# Reading an antibody interface, swap by swap

Our target is a DUF1934 domain-containing protein from Bacillales: MPDNQPHKYGVSITLASRYDGETSVLSVGGEAVQKGKQLYIRFEEPGQGPQGPEVSVRTTIKILEDELRIIRHGGVESEQSFQSGRRLPGFYRSPYTQFNLSTETSTLGISRQGRSLTAAWEYELYVYDEPSGQFAISLHIQEEP

Our starting antibody Fv is: VH: QVQLQQSGAELVRPGTSVKISCKASGYDIKIFGIGWVKQRPGHGLEWIGDIWMGTGKTNYNEKFKGKATLTADTSSSTAYMQLSSLTSEDSAVYFCATRLMFGDYWGQGTTLTVSS VL: DIQMTQSSSSFSVSLGDRTTITCKASEDISKSLAWFQQKPGNAPRLLISGATTSKTGVPSRFSGSGSGKDYTLSITSLQTEDVATYYCQQFSQTTITFGGGTKLEIK

Folding the sequences together gives this model.
Amino acid sequence: MPDNQPHKYGVSITLASRYDGETSVLSVGGEAVQKGKQLYIRFEEPGQGPQGPEVSVRTTIKILEDELRIIRHGGVESEQSFQSGRRLPGFYRSPYTQFNLSTETSTLGISRQGRSLTAAWEYELYVYDEPSGQFAISLHIQEEP
Amino acid sequence: QVQLQQSGAELVRPGTSVKISCKASGYDIKIFGIGWVKQRPGHGLEWIGDIWMGTGKTNYNEKFKGKATLTADTSSSTAYMQLSSLTSEDSAVYFCATRLMFGDYWGQGTTLTVSS
Amino acid sequence: DIQMTQSSSSFSVSLGDRTTITCKASEDISKSLAWFQQKPGNAPRLLISGATTSKTGVPSRFSGSGSGKDYTLSITSLQTEDVATYYCQQFSQTTITFGGGTKLEIK
Repeated sequence: MPDNQPHKYGVSITLASRYDGETSVLSVGGEAVQKGKQLYIRFEEPGQGPQGPEVSVRTTIKILEDELRIIRHGGVESEQSFQSGRRLPGFYRSPYTQFNLSTETSTLGISRQGRSLTAAWEYELYVYDEPSGQFAISLHIQEEP
Repeated sequence: QVQLQQSGAELVRPGTSVKISCKASGYDIKIFGIGWVKQRPGHGLEWIGDIWMGTGKTNYNEKFKGKATLTADTSSSTAYMQLSSLTSEDSAVYFCATRLMFGDYWGQGTTLTVSS
Repeated sequence: DIQMTQSSSSFSVSLGDRTTITCKASEDISKSLAWFQQKPGNAPRLLISGATTSKTGVPSRFSGSGSGKDYTLSITSLQTEDVATYYCQQFSQTTITFGGGTKLEIK
């Protein structure tokens, strides 16, 4: 049996979040790691320090055929999981606040074309057991040369 | 611009209650939380708990359960902390703080003096 | 609860000198650590989050390092405006906790 090594490659990442009629967009460079059917997208949110750009939050998006998980470290600690028709547990922690969250995903669509990927999903955020808002997310991953 | 504006200093008697406010302005905070911190001279900083502004759900440091009650008025973007059965141990500066999408914010602090 | 220990309660330091402030967690906090600066009469100011990430507007003479249970804040060229109390804080788990603080004074 041949040994399969993870495949790493550079990507551009566009992550858009719509809430209450407003859209925020993050566009950054990052790294994709393909391991079997799992795709890991790793990027660092840009920060601005006295010496120039610095990392403020390290984010991993873990993508399977029917599930997506967003994991954040550094400036905050958080996990959110998404699967169509499911309400999944998560959390959010910052220097000031600590919350158990859950996300009830109505739809999750993932489309792959070579090393490019698009994903779109909609969910209701629950703080403990109470609804706190509806979100629509789109993710675009494009291989960099 | 985003600000957290706290209510003014309080001088109160032991055994009473007080309610401190923290008003967020310049941003819709319904999908964010407000944390509360106590500072006594010589005792540093203590996290009291937090509240999710859109639902009023709370999380407390165990040390402050029964002492502090956090509430929120979503329509005015104002968080409140009530401190009950006051003693001299409750004399402190109390801060609200949060992380929003674009940064970290602290209120200016509210000084509470409990004196007979 | 994770206990945060700052072993020195105060330092006296000369202007222009390098100094370090240490912070030890009772458990591995995986760099979920923040450093705050506080001057009398003011709210705390976040300097560094994620153990090493400087907040925008923080002078370059401040830097953070460490991992696991052991963390440091370094000031490489002390200025008069750096006279303050410095707190470490963890936010890796349910209850947020602070170190006892380290007061930095000028000789």

The site combines target strands, carrying Y19, F99 and V127, with loops, including one bearing P95 and Y96. Every structure and binding outcome here comes from computational prediction, with no assay behind it.

Numbering is sequential along each chain. Antibody residues are labelled heavy-chain or light-chain; all others are the target's. Each mutant faces the incumbent, our best design so far.

## 1. Heavy-chain I31Q + light-chain Q93T

This pair is predicted to diminish binding. In CDR-H1, glutamine keeps isoleucine's packing against Y19 and F135, adding hydrogen bonds to Y19 and the S132 backbone. The CDR-L3 swap gives up a faint touch on R93, and heavy-chain W52 loses L125. We cannot assign the loss to either swap.

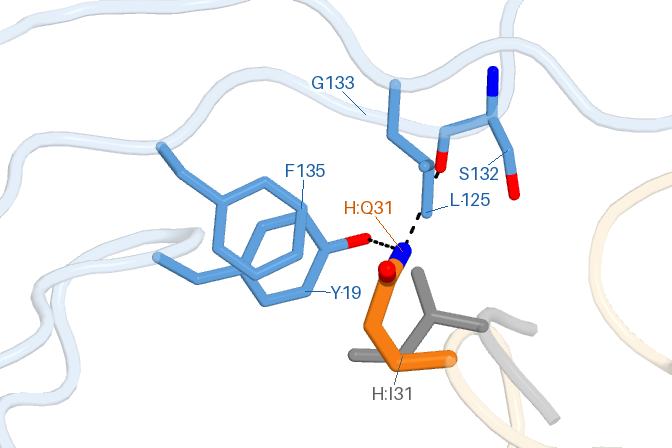
Heavy-chain I31Q beside Y19, S132 and F135, with the old side chain gray, the new one orange and target residues blue. Each close-up shows one of several predicted models, with close polar atoms joined by dashes; only those that persist from model to model count as bonds in the text.

## 2. Heavy-chain W52V + heavy-chain A97Y + light-chain T94S

Here we get a large predicted loss, and no reliable pose. In the incumbent, heavy-chain W52 of CDR-H2 covers F99, L125 and V127 and hydrogen-bonds to S132, heavy-chain A97 sits against Y96, and light-chain T94 grazes Q98. Valine may cover too little, or tyrosine may crowd Y96.

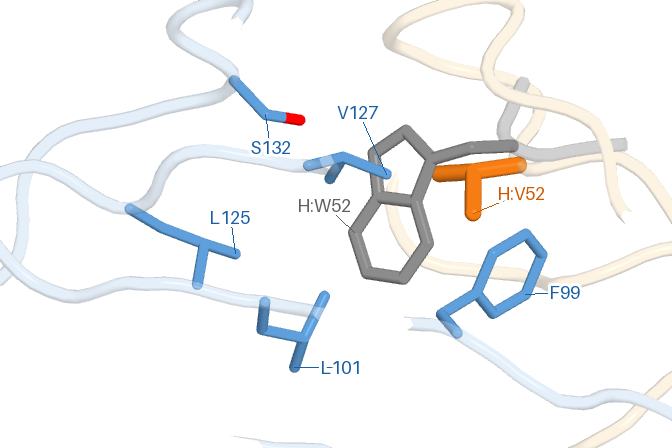
Heavy-chain W52V overlaid on the earlier pose, near F99, L125 and V127.

## 3. Heavy-chain G33P + heavy-chain W52Y + light-chain T56N

This mutant is predicted to bind worse. Proline adds packing on T97 and F99, and asparagine reaches P53 and E54. Tyrosine keeps F99 and V127 but loses tryptophan's L125 contact and S132 hydrogen bond. The larger ring may matter, though neither replacement is tested alone.

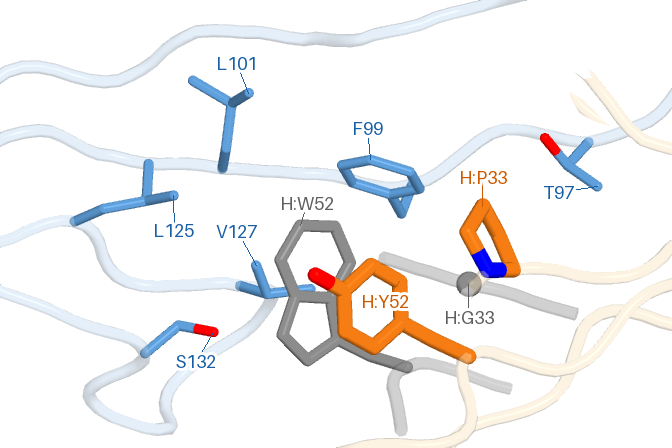
Heavy-chain W52Y and G33P with T97, F99, L125 and S132.

## 4. Heavy-chain K57T + light-chain G50P + light-chain F91P

Predicted binding diminishes sharply, and the model cannot place the antibody with confidence. Beforehand, heavy-chain K57 lies against Y128 and E130, light-chain G50 brushes G74, and light-chain F91 spreads across E77, R93, S94 and P95. Losing that aromatic cover could be costly, as could straining loops with proline.

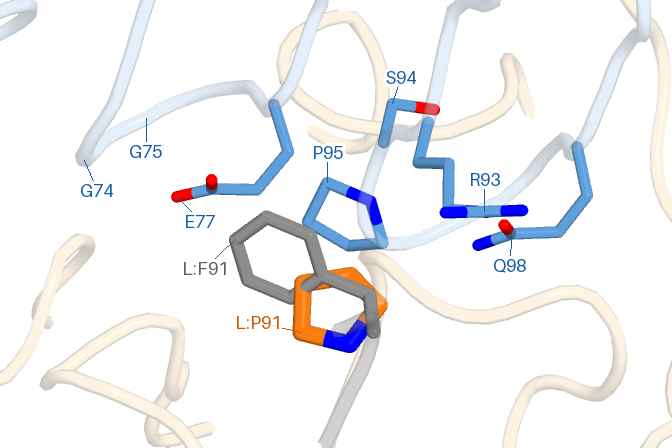
Light-chain F91P overlaid on the earlier pose, near E77, R93, S94 and P95.

## 5. Light-chain A51Y

This single swap is predicted to boost binding, and becomes the incumbent. The CDR-L2 alanine has no lasting target contact, whereas tyrosine reaches H73. Elsewhere, heavy-chain W106 gains a hydrogen bond to Y96 and light-chain L46 packs against P95, so the benefit may partly reflect better seating around that loop.

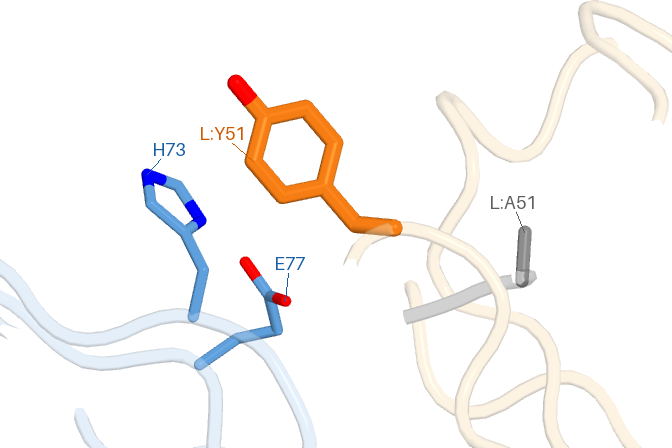
Light-chain A51Y near H73 and E77, with the old binder overlaid on the new pose.

## 6. Heavy-chain T55S + light-chain S92Y + light-chain Q93T

The result is a large predicted loss. Without threonine's methyl group, heavy-chain position 55 stops packing against S132 and merely skims E130. The light-chain positions keep their marginal contacts with R93 and Q98. These small changes do not fully explain the drop.

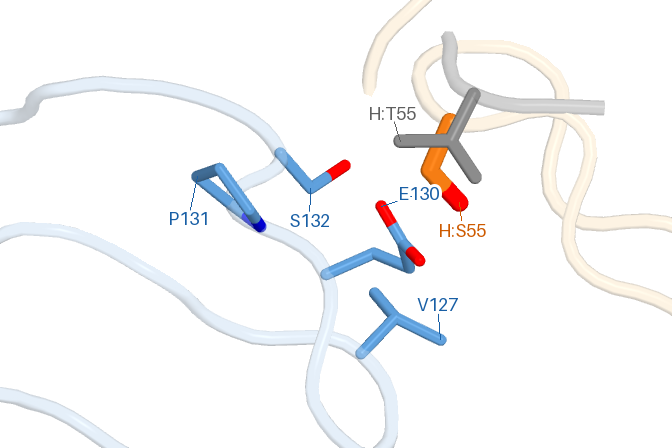
Heavy-chain T55S beside E130 and S132.

## 7. Heavy-chain I34P + heavy-chain T55S + heavy-chain F102I

This trio is predicted to bind far worse, with no trustworthy pose. In the incumbent, these positions respectively graze T97, pack against S132 and make a backbone hydrogen bond with Q48. Proline might distort the base of CDR-H1, but all three swaps remain suspects.

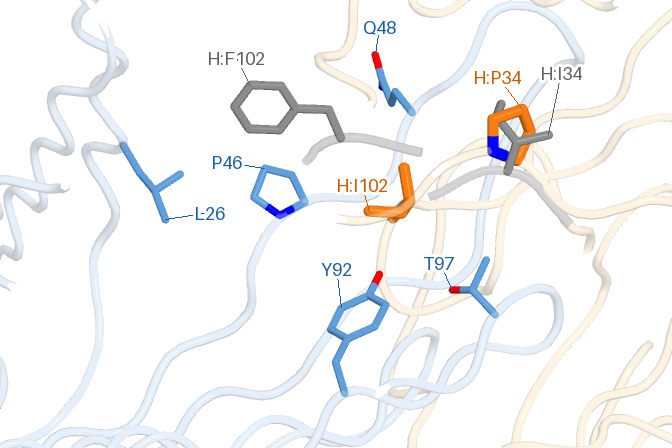
Heavy-chain F102I and I34P overlaid on the earlier pose, near P46, Q48 and T97.

## 8. Heavy-chain D28N

Predicted binding is essentially unchanged, so the incumbent stays. Aspartate places a negative charge near D20; neutral asparagine only brushes Y19, D20 and E22. Relieving that repulsion is apparently not enough.

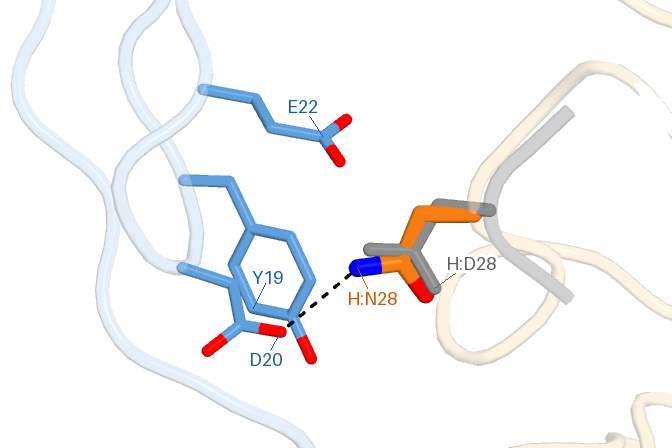
Heavy-chain D28N with Y19, D20 and E22.

## 9. Heavy-chain R99H + light-chain Q93T

These swaps bring a steep predicted loss and leave the pose uncertain. The CDR-H3 arginine lies along G75, V76 and Y96 and hydrogen-bonds to the V55 backbone, a span histidine probably cannot match. Light-chain Q93 only grazes Q98, yet its swap also appears in mutants 1 and 6, so it may contribute.

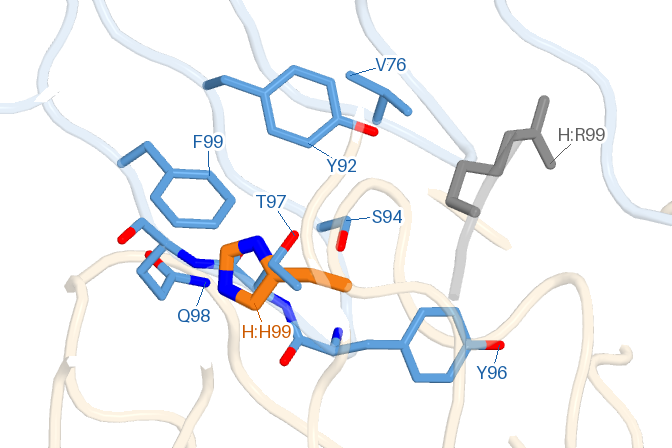
Heavy-chain R99H overlaid on the earlier pose, near V76, S94 and Y96.

## 10. Heavy-chain I31Q + heavy-chain K57R + heavy-chain M101P

Together these are predicted to bind better, and all are carried forward. Glutamine retains the packing on Y19 and F135. Arginine trades lysine's E130 salt bridge for contact with Y128. In CDR-H3, methionine's glancing contacts with S24, E45 and P46 give way to proline against R72, perhaps stiffening the loop. Heavy-chain I31Q also features in mutant 1, a reminder that a swap cannot be judged apart from its companions.

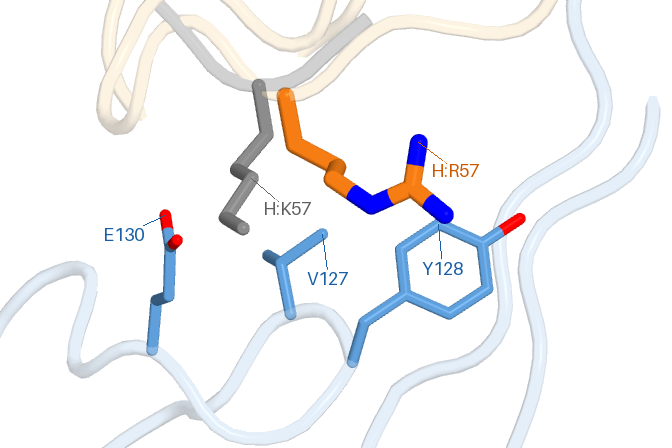
Heavy-chain K57R with V127, Y128 and E130.

## 11. Heavy-chain I51P

This swap is predicted to diminish binding greatly. Isoleucine only brushes F99, and proline has no persistent target contact. Despite new hydrogen bonds elsewhere, heavy-chain W52 loses L101, heavy-chain F32 loses Y92, and heavy-chain K30 loses its D20 salt bridge. Proline plausibly disturbs the backbone supporting CDR-H2.

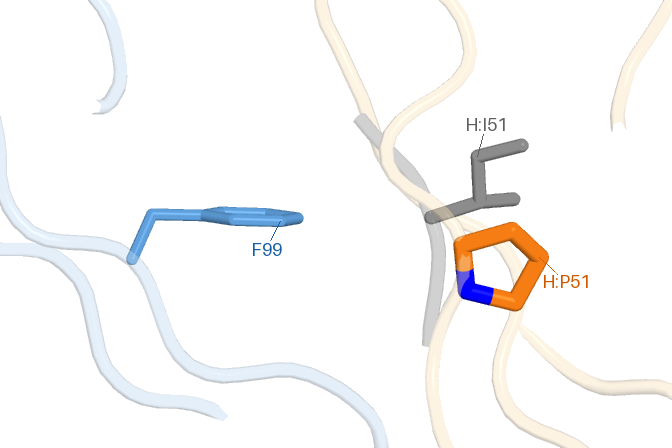
Heavy-chain I51P beside F99.

## 12. Heavy-chain D28T + light-chain S32N

We see a predicted gain, and this pair joins the incumbent. Heavy-chain position 28 shifts its packing from Y19 to E22, while heavy-chain I29 settles against Y19, E22 and S24. The CDR-L1 asparagine just reaches E77, where serine had no stable contact. Given mutant 8, repacking seems likelier than charge removal alone, though either swap could be responsible.

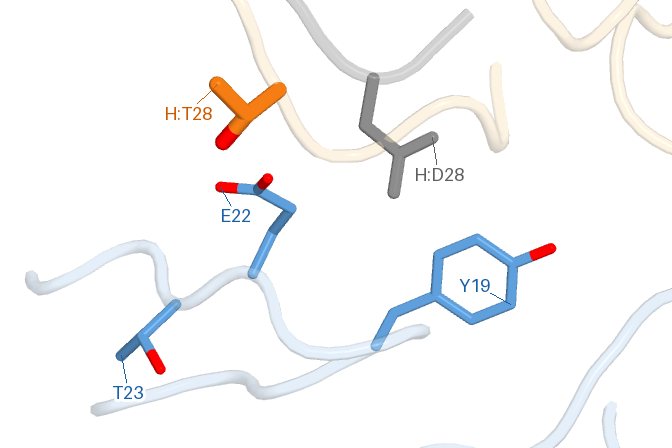
Heavy-chain D28T with Y19, E22 and T23.

## 13. Heavy-chain D50L

Leucine here is predicted to bind much worse, and no dependable pose emerges. The CDR-H2 aspartate fits against T97 and F99 while hydrogen-bonding to the Q98 backbone. Leucine's side chain cannot make that bond, which probably leaves a polar backbone group unsatisfied.

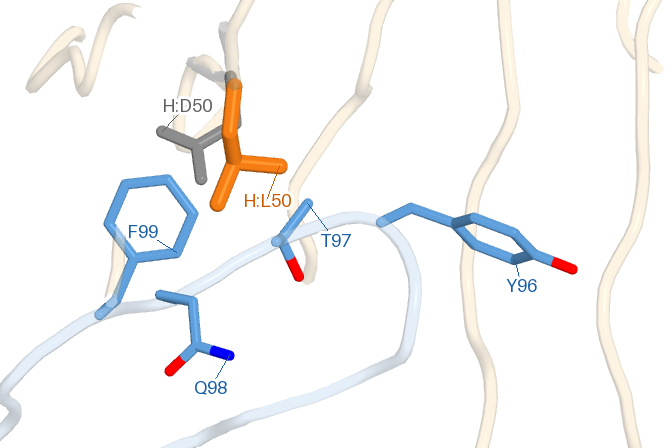
Heavy-chain D50L overlaid on the earlier pose, near T97, Q98 and F99.

## 14. Heavy-chain F102T

The outcome is a predicted loss. The backbone hydrogen bond with Q48 survives, but heavy-chain T28 loses E22 and heavy-chain I29 loses Y19 and E22, even as their neighbours gain contacts. Phenylalanine may help position the loops indirectly, which would also fit mutant 7.

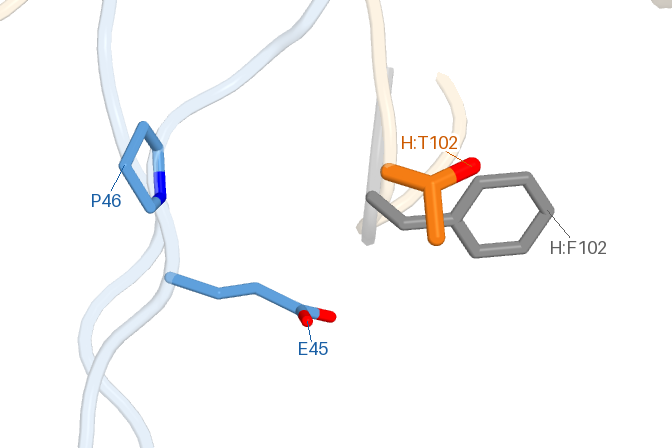
Heavy-chain F102T near E45 and P46.

## 15. Light-chain T56Y

This swap makes no appreciable difference to predicted binding, and is left behind. Threonine's hydrogen bond to S56 is exchanged for tyrosine packing against E44, apparently an even trade.

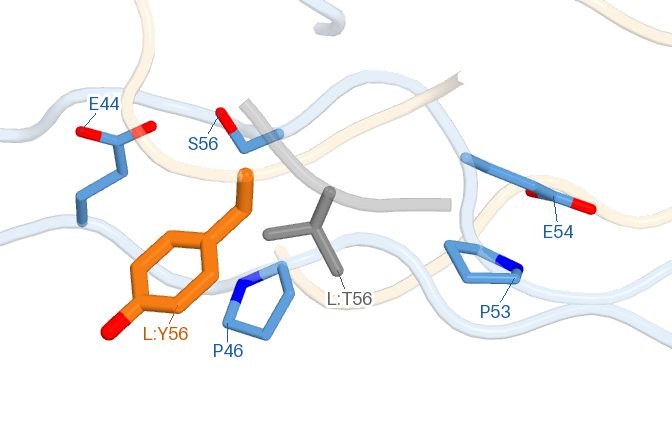
Light-chain T56Y with E44 and S56.

## What this target wants

The best design is mutant 12, predicted to bind far better than the start. It carries heavy-chain D28T + I31Q + K57R + M101P and light-chain S32N + A51Y.

Its sequence is: VH: QVQLQQSGAELVRPGTSVKISCKASGYTIKQFGIGWVKQRPGHGLEWIGDIWMGTGRTNYNEKFKGKATLTADTSSSTAYMQLSSLTSEDSAVYFCATRLPFGDYWGQGTTLTVSS VL: DIQMTQSSSSFSVSLGDRTTITCKASEDISKNLAWFQQKPGNAPRLLISGYTTSKTGVPSRFSGSGSGKDYTLSITSLQTEDVATYYCQQFSQTTITFGGGTKLEIK

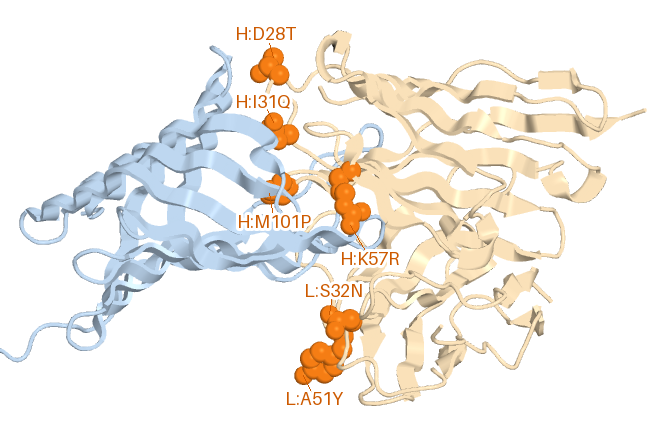
The final complex, with the target pale blue, the binder pale orange and changed side chains as orange spheres.

The predictions favor enclosing P95 and Y96 with aromatics, namely heavy-chain W106 and light-chain F36 and F91, alongside hydrogen bonds from heavy-chain D104 and light-chain Q89. They favor a broad tryptophan at heavy-chain 52 over F99, L125 and V127, a small polar aspartate at heavy-chain 50 for the Q98 backbone, and probably a long arginine at heavy-chain 99.

At the edges, they favor tyrosine at light-chain 51, phenylalanine at heavy-chain 102, and close CDR-H1 packing around Y19 and E22. They disfavor leucine at heavy-chain 50 and proline at heavy-chain 51, although proline is accommodated at heavy-chain 101. On evidence from combined swaps only, they also caution against shrinking heavy-chain W52 or T55, or replacing light-chain F91 or Q93.